# Antibody variants against a yeast glutaredoxin-like protein

Target, a Saccharomyces glutaredoxin-like protein: MSRIIFRSIHTSRILLHDARIKLTFFSKPNCGLCDQAKEVVDDVFERKEFHDKGILLEIVNINDRRNAKWWKEYCFDIPVLHIEKVDDPRSCTKILHFLEEEDISNKIRRLQSK

Starting Fv, with heavy (HC) and light (LC) chains each numbered sequentially: VH: QVQLQESGPGLVKPSETLSLTCTVSGGFDPDKVLKWGWIRQPPGKGLEWIGSIYTDGSTNYNPSLKSRVTISVDTSKNQFSLKMNSMTAADTAVYYCARIREYDVDTTTPRTDDYFAYWGQGTLVTVSS VL: QSALTQPPSVSGAPGQRVAISCTGSSAEIGADNFVHWYQQLPRTAPKLLIYGNNFRASGVPDRFSGSQSGTSASLVITGLQPEDEADYFCQSYVTSSGTAVFGTGTKVTVL

Predicted complex (target, then binder):
């Protein structure tokens, strides 16, 4: 299954029940574009503006046999990033292949304002 | 691309205080919370973590060195620093500064897991009378 | 906090597979810890190779891979190249004490 990663900075409090926005990063081992994209996602999570805003990161390895549906959907599109409100799956936006820090940040801000 | 440069004396007398500075090229990003570290390597030997600091000044130290180590940050100078008092011959090493990234553990309790993403070139410090 | 245990050396011919083990106590390597790996070429600073058990750092060739099981981790180099001759260090982070712990180091020799 996937691993859930919270924004990891030295805060006195992490509020799991208050998570509002979820980023899901779909990747696989031995994928150079995935490695580059993960660096960009990490850079987004270091931004102060997203500190303590209830933003989750989930990492999904599509080669894991438990993730067969994601392999079928994304095996030719990896890396893929979903950005969505936790309680509103219809809010999901997707970025394929090439991730940019400012683009991801803008998509998060857009969801925060709705 | 983060670039880090260590500076300080190459020679320190026994019992004196080592003072090293790491300059971060491009400066500290005011929009981010970043973490930095010091690591040392005695000649021909392995790596030893000394301590870490966030840009806001919060620190954590290797328990075996904690009594004689101070790490500080000066955001106006784009620098963080290491002071180590009571130097001995055993402290002769190459000293590295590094940028730390945190990898959060997938659990119900908040935890961090540090790794050293970018390293300076290192500076040799020799302790000799 | 002692160092993580690694073999002092491993060797292989070009094109072969080598594996480097990294072993610690359950507090150092376990279900809630990740293992990271660094390559140190002669007379250079260490460079991040693998983080979070199995994610390659940017620019690291596909022939490097990592895994973790129980209190052990492994770095595998397939298709060994002459430029892979270096020292390799594992590193873990003990979350309860907030301390980074390095392995003893392994010299990889390409025959």
């Amino acid at each position: 299954m996937s691993r859930i990663i919270f924004r990891s900075i030295h805060t006195s409090r992490i509020l799991l029940h208050d998570a509002r926005i979820k980023l899901t990063f779909f990747s696989k081992p031995n994928c150079g574009l995935c490695d580059q994209a993960k660096e960009v996602v990490d850079d987004v999570f270091e931004r102060k503006e997203f500190h303590d805003k209830g933003i989750l990161l989930e990492i999904v390895n599509i080669n894991d046999r438990r993730n067969a549906k994601w392999w079928k959907e994304y095996c030719f599109d990896i890396p893929v990033l979903h950005i969505e409100k936790v309680d509103d799956p219809r809010s999901c936006t997707k970025i394929l292949h090439f991730l940019e820090e400012e683009d991801i940040s803008n998509k998060i801000r857009r969801l925060q304002s709705k | 691309q983060v670039q880090l440069q260590e500076s300080g004396p190459g020679l320190v007398k026994p019992s004196e205080t080592l003072s090293l500075t790491c300059t971060v090229s491009g400066g500290f990003d005011p929009d981010k919370v970043l973490k930095w570290g010091w690591i040392r390597q005695p000649p021909g030997k392995g790596l030893e973590w000394i301590g870490s600091i966030y840009t806001d000044g919060s620190t954590n130290y290797n328990p075996s060195l904690k009594s004689r180590v101070t790490i500080s940050v000066d955001t106006s100078k784009n620098q963080f620093s290491l002071k180590m008092n009571s130097m001995t011959a055993a402290d002769t090493a190459v000293y590295y500064c590094a940028r730390i990234r945190e990898y959060d553990v997938d659990t119900t309790t908040p935890r961090t897991d540090d790794y050293f993403a970018y390293w300076g070139q290192g500076t040799l410090v020799t302790v000799s009378s | 906090q002692s160092a993580l245990t690694q073999p002092p050396s491993v060797s292989g011919a070009p094109g072969q597979r080598v594996a480097i083990s990294c072993t610690g106590s359950s507090a150092e390597i376990g279900a809630d810890n990740f293992v990271h790996w660094y390559q140190q070429l002669p007379r250079t600073a260490p460079k991040l190779l693998i983080y979070g058990n199995n994610f390659r750092a940017s620019g690291v060739p596909d022939r490097f891979s990592g895994s973790q099981s129980g209190t052990s981790a492994s770095l595998v180099i397939t298709g060994l190249q002459p430029e892979d001759e270096a020292d390799y260090f594992c590193q873990s982070y003990v979350t309860s004490s907030g301390t980074a712990v390095f392995g003893t180091g392994t010299k990889v020799t390409v025959l």

All structures and verdicts on binding here are computed, not measured.

## CDR-H3 and CDR-L3

Q: The HC Y103H variant is predicted to bind better than the starting design. Agree or disagree?

A: Agree, far better. HC Tyr103 only grazes target Ile59, whereas histidine hydrogen-bonds to Lys38 on a target helix. The pose shifts, bringing LC Phe55 against target Phe25 and Lys38, so the gain may reflect both the bond and the new seating. This variant becomes the incumbent.

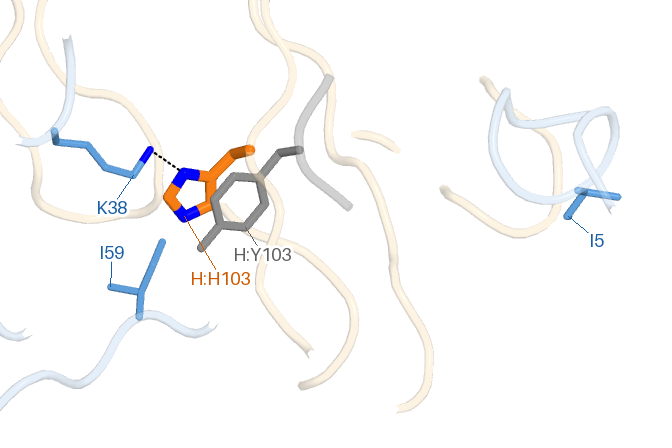
HC Y103H, with the old side chain gray, the new one orange, and target Ile5, Lys38 and Ile59 blue. Throughout, dashed lines are the polar contacts of just the one model drawn; the text goes by what most predictions agree on, which may be fewer bonds.

Q: Would LC T95R change predicted binding relative to the incumbent?

A: No, hardly at all. Although the pose moves, neither residue at this CDR-L3 position touches the target steadily. The incumbent stays.

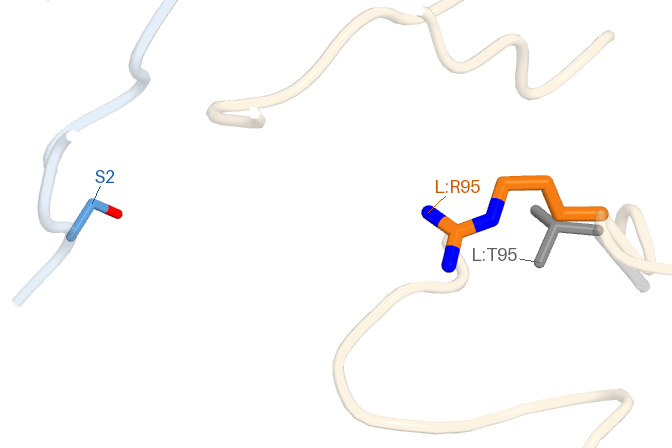
LC T95R, shown with target Ser2.

## Across the heavy and light loops

Q: Up, down or flat: predicted binding after HC V33D + HC P110F?

A: Down, so both are dropped. In CDR-H1, HC Asp33 keeps valine's backbone bond to target Glu46 but trades contact with His51 for Ile9. In CDR-H3, HC Phe110 meets target Phe6 and Leu15, where proline met Ile14. A carboxylate near Glu46 may be unwelcome, but neither edit is tested alone.

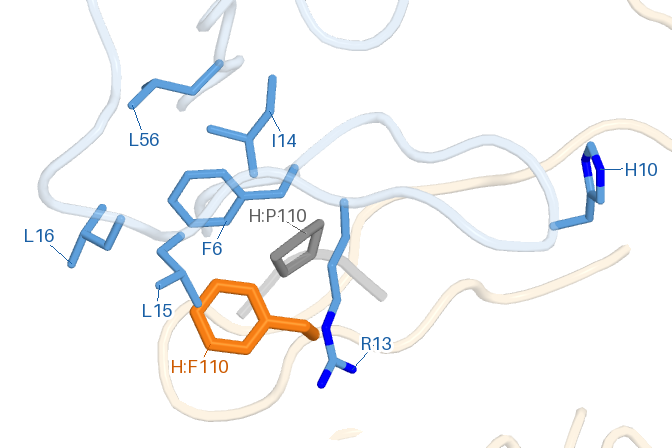
HC P110F amid target residues including Phe6, Ile14 and Leu15.

Q: Does modelled binding survive HC T108G + LC R56A intact?

A: Yes, about unchanged, and the incumbent stays. HC position 108 contributes little contact either way. In CDR-L2, alanine gives up LC Arg56's hydrogen bond to target Asn30 and salt bridge to Asp35. The shifted pose adds a salt bridge from HC Arg101 to target Asp42, which may compensate.

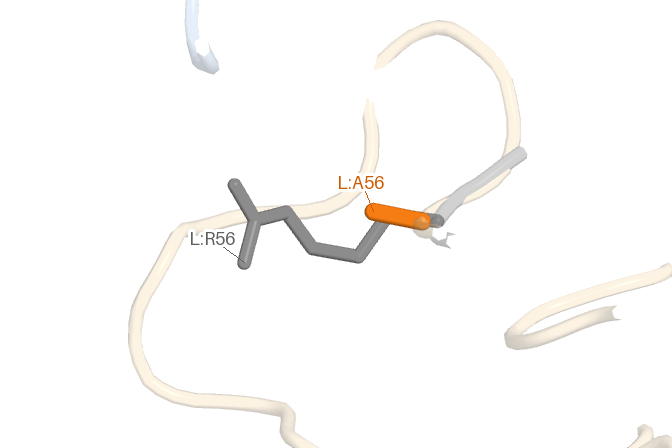
LC R56A, with the old binder overlaid on the new pose and no target residue near enough to draw.

Q: HC D56N + HC R111N improves on the incumbent's predicted binding. Agree or disagree?

A: Disagree; it is worse and is discarded. In CDR-H2, neutral asparagine cannot keep HC Asp56's salt bridge to target Arg7 and merely brushes His51. HC position 111 has no steady contact before or after. HC Arg101 also loses its bridge to target Asp43, so lost charge pairing is a plausible cause.

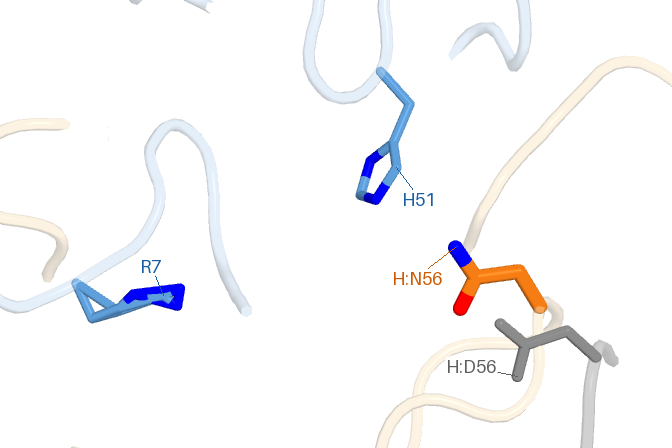
HC D56N, shown with target Arg7 and His51.

Q: Would HC K35R + LC S97Q alter computed binding?

A: No, it is essentially the same. Neither position, in CDR-H1 and CDR-L3 respectively, holds a lasting target contact with either side chain. Neither edit is kept.

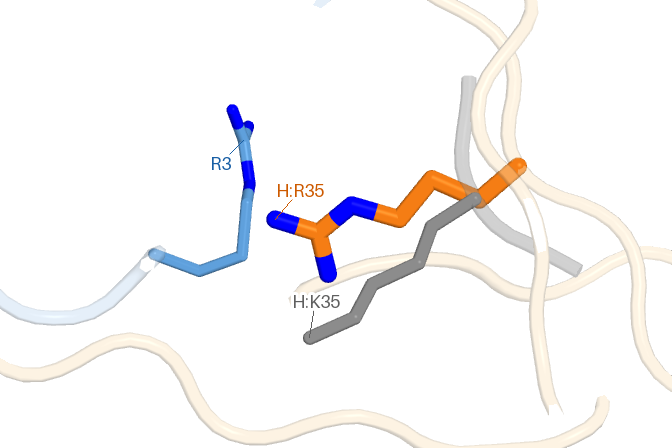
HC K35R, shown with target Arg3.

Q: Is predicted binding up, down or flat after HC Y54F + HC T109S?

A: Flat, leaving the incumbent in place. Phenylalanine loses HC Tyr54's faint contacts with target Arg3 and Arg7, and HC position 109 stays unengaged. The tyrosine hydroxyl seems dispensable in this pose, though a new bridge from HC Asp104 to target Arg7 could mask a cost.

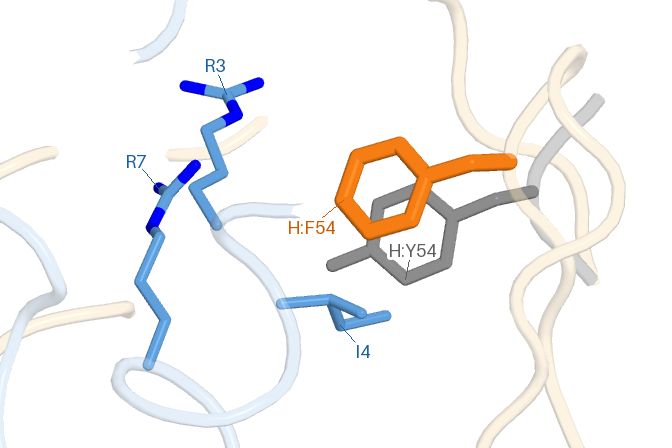
HC Y54F, shown with target Arg3, Ile4 and Arg7.

Q: Does predicted binding survive LC R56G intact?

A: No, it weakens, and the edit is dropped. Glycine loses the bonds to target Asn30 and Asp35, while neighboring LC Phe55 leaves target Phe25 and Lys38. The alanine-containing variant tolerated losing this arginine, so glycine's flexibility may matter too, although that variant carried a second edit.

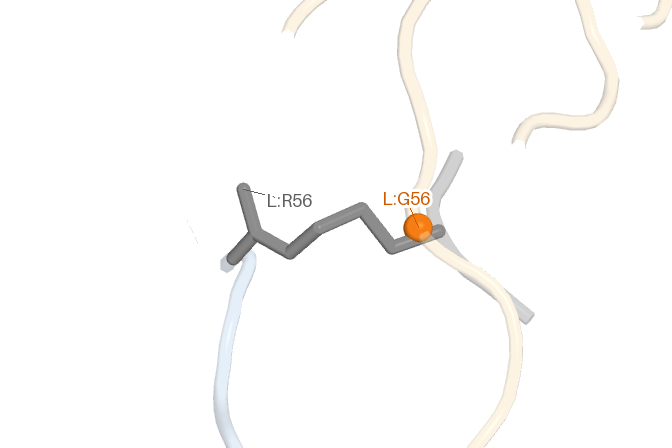
LC R56G, with the old binder overlaid on the new pose and no target residue within drawing range.

## Along CDR-H3

Q: The HC D104R variant is a better predicted binder than the incumbent. Agree or disagree?

A: Agree, by a large margin. HC Asp104 only skims target Leu57 and Ile59. Arginine lies against target Phe45 and hydrogen-bonds to the backbone of Ile55, so its long stem and polar tip both appear useful. As the pose adjusts, HC Asp106 pairs backbones with target strand residue Leu57, and HC Glu102 bonds to target His51. This is the new incumbent.

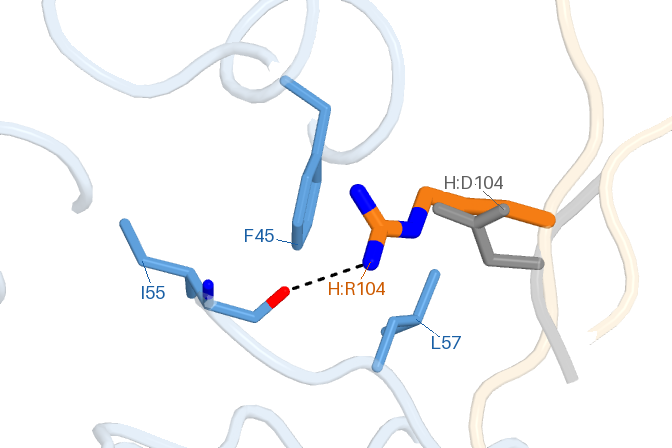
HC D104R, shown with target Phe45, Ile55 and Leu57.

Q: Would HC R101Y make any difference to modelled binding?

A: Yes, it is far weaker, and the edit is rejected. HC Arg101 forms salt bridges with Glu39, Asp43 and Glu46 along one face of a target helix. Tyrosine simply rests against Glu46. That acidic patch seems to need a positive partner.

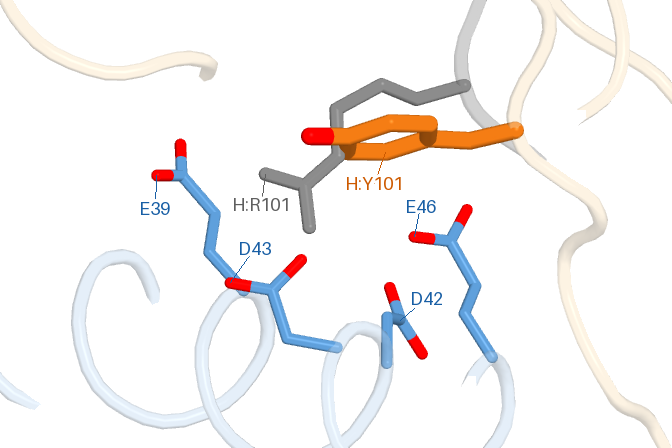
HC R101Y, shown with target Glu39, Asp42, Asp43 and Glu46.

Q: Up, down or flat: computed binding after HC R104F?

A: Down, so arginine stays. Phenylalanine contacts target Phe45 and Leu57 but cannot donate the hydrogen bond to Ile55's backbone. HC Asp106 also loses a bond to target Leu57. Nonpolar contact alone apparently falls short here.

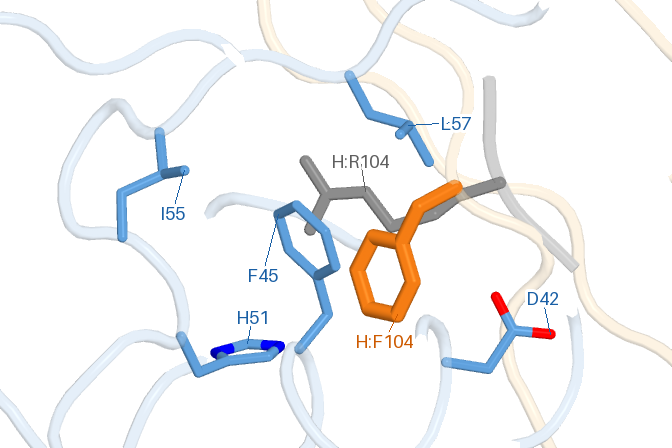
HC R104F among target residues including Phe45, Ile55 and Leu57.

Q: Does predicted binding come through HC D106L + LC N33S intact?

A: Yes, and it improves, so both enter the incumbent. HC Leu106 keeps the backbone pairing with target Leu57 but loses aspartate's other contacts with Leu56 and Leu57. HC Arg104 swaps its hydrogen bond from target Ile55 to His51. LC position 33, in CDR-L1, has no steady contact either way. The contacts do not clearly explain the gain, and neither edit can take sole credit.

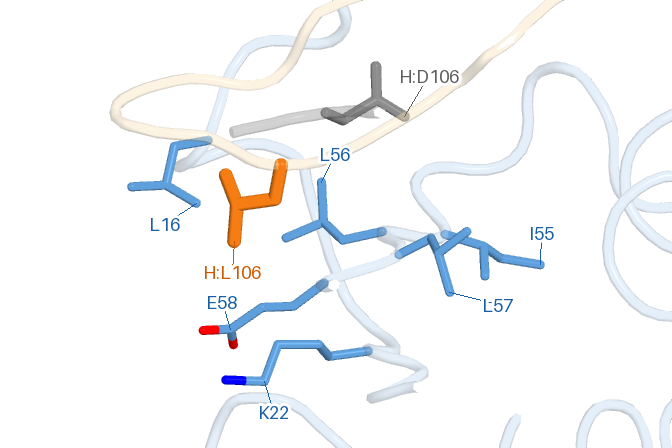
HC D106L beside target residues including Leu56, Leu57 and Glu58.

Q: HC P110E beats the incumbent in predicted binding. Agree or disagree?

A: Disagree; it is worse, and proline stays. HC Pro110 nestles against target Leu16 and Leu56, while glutamate finds no stable partner. A charge probably suits those leucines poorly, and proline may also brace the loop.

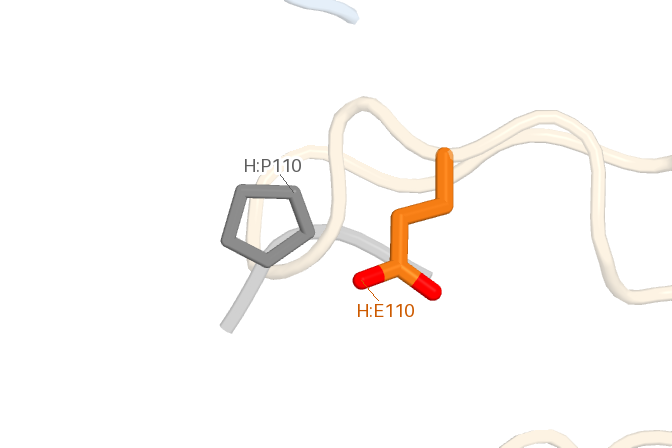
HC P110E, with the old binder overlaid on the new pose and no target residue close enough to show.

## CDR-H3, CDR-L2 and CDR-H1

Q: Would HC R101H + LC R56V shift predicted binding?

A: Yes, sharply downward, and both are dropped. Histidine, shorter and mostly uncharged, replaces HC Arg101's salt bridges with glancing contacts to target Asp42 and Glu46. LC Val56 touches target Pro29 instead of bonding to Asn30 and Asp35. The result echoes HC R101Y, though either edit may contribute.

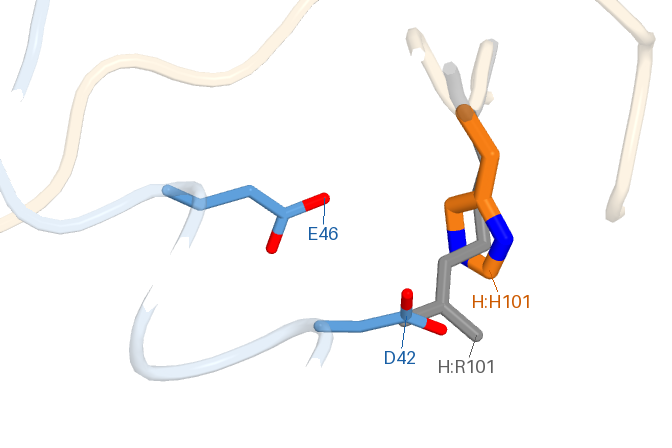
HC R101H with target Asp42 and Glu46, the old binder overlaid on the new pose.

Q: Up, down or flat: modelled binding after HC R101F + LC F55Y?

A: Far down, and the incumbent stands. Previously, HC Arg101 bridged the acidic helix and LC Phe55 lay against target Phe25, Lys38 and Ile59. The variant yields no reliable pose, so its contacts are unknown. Losing the charge could suffice, leaving the tyrosine's effect unresolved.

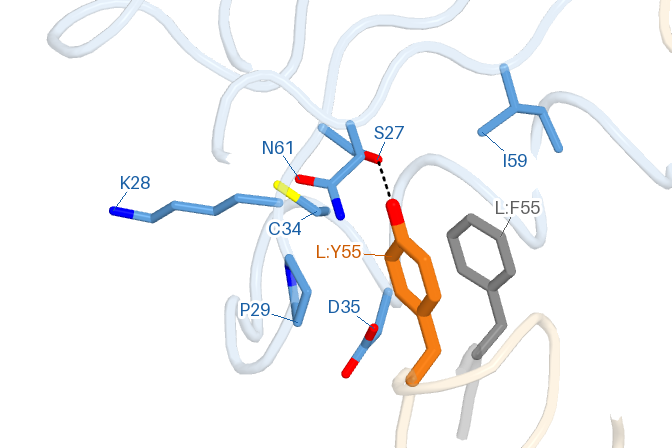
LC F55Y, shown with target residues including Ser27, Asp35 and Ile59.

Q: Does computed binding survive HC E102G intact?

A: No, it weakens, so glutamate stays. Glycine loses HC Glu102's hydrogen bond to target His51, and HC Arg104's bond to that histidine goes too. Glutamate may help organize this polar cluster.

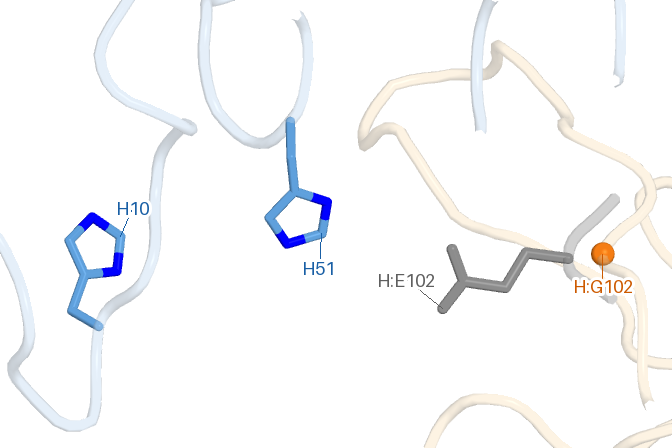
HC E102G, shown with target His10 and His51.

Q: The HC V33K + LC R56L variant is predicted to outbind the incumbent. Agree or disagree?

A: Disagree; it is far worse and is not kept. HC Lys33 retains the backbone bond to target Glu46 but loses valine's contact with Lys48, perhaps through like-charge repulsion. LC Leu56 gives up arginine's bonds and only grazes target Pro29. The pose shifts, and CDR-H3 loses its bonds to target Lys38 and His51. The two edits' effects cannot be separated.

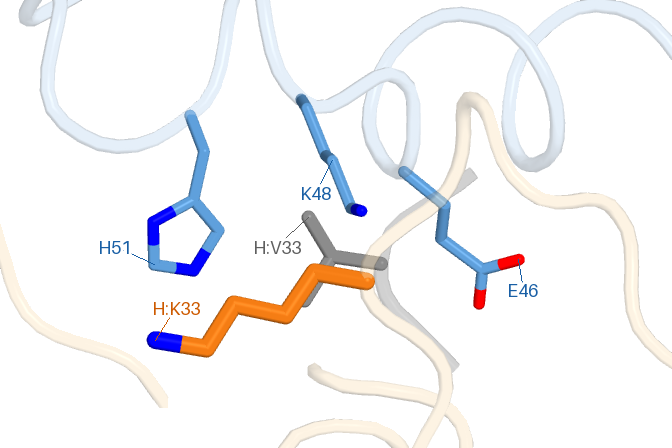
HC V33K with target Glu46, Lys48 and His51, the old binder overlaid on the new pose.

## What the target wants

The best design carries HC Y103H + HC D104R + HC D106L + LC N33S and is predicted to bind far better than the start, with a confidently modelled interface.

Its sequence: VH: QVQLQESGPGLVKPSETLSLTCTVSGGFDPDKVLKWGWIRQPPGKGLEWIGSIYTDGSTNYNPSLKSRVTISVDTSKNQFSLKMNSMTAADTAVYYCARIREHRVLTTTPRTDDYFAYWGQGTLVTVSS VL: QSALTQPPSVSGAPGQRVAISCTGSSAEIGADSFVHWYQQLPRTAPKLLIYGNNFRASGVPDRFSGSQSGTSASLVITGLQPEDEADYFCQSYVTSSGTAVFGTGTKVTVL

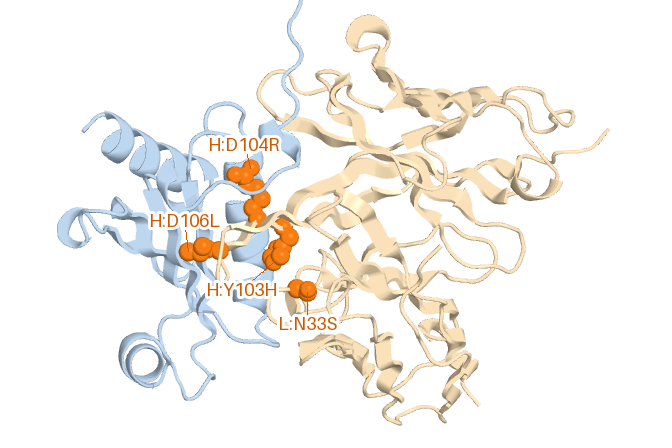
The final complex, with the target pale blue, the binder pale orange and side chains that differ from the start as orange spheres.

The predictions favor positive charge facing the target's acidic helix: HC Arg101 for Glu39, Asp43 and Glu46, supported by HC Arg99. They also favor hydrogen-bonding side chains just beyond it, with HC His103 reaching target Lys38, and HC Glu102 and HC Arg104 reaching target His51. HC position 104 does best with a long side chain that also lies against target Phe45.

Backbone bonds join HC Leu106 to target Leu57, and HC residues 30, 31 and 33 to target Lys48 and Glu46. Nonpolar contact comes from HC Val33, from HC Pro110 against target Leu16 and Leu56, and from LC Phe55 against target Phe25 and Ile59. LC Arg56 pairs with target Asn30 and Asp35, though one variant manages without it.

The predictions argue against replacing HC Arg101 with an aromatic ring, aspartate or phenylalanine at HC 104, glutamate at HC 110, and glycine at HC 102 or LC 56. Charged residues at HC 33 and the loss of HC Asp56 are suspect, but were tested only alongside other edits. Variants that change only positions away from the target offer little.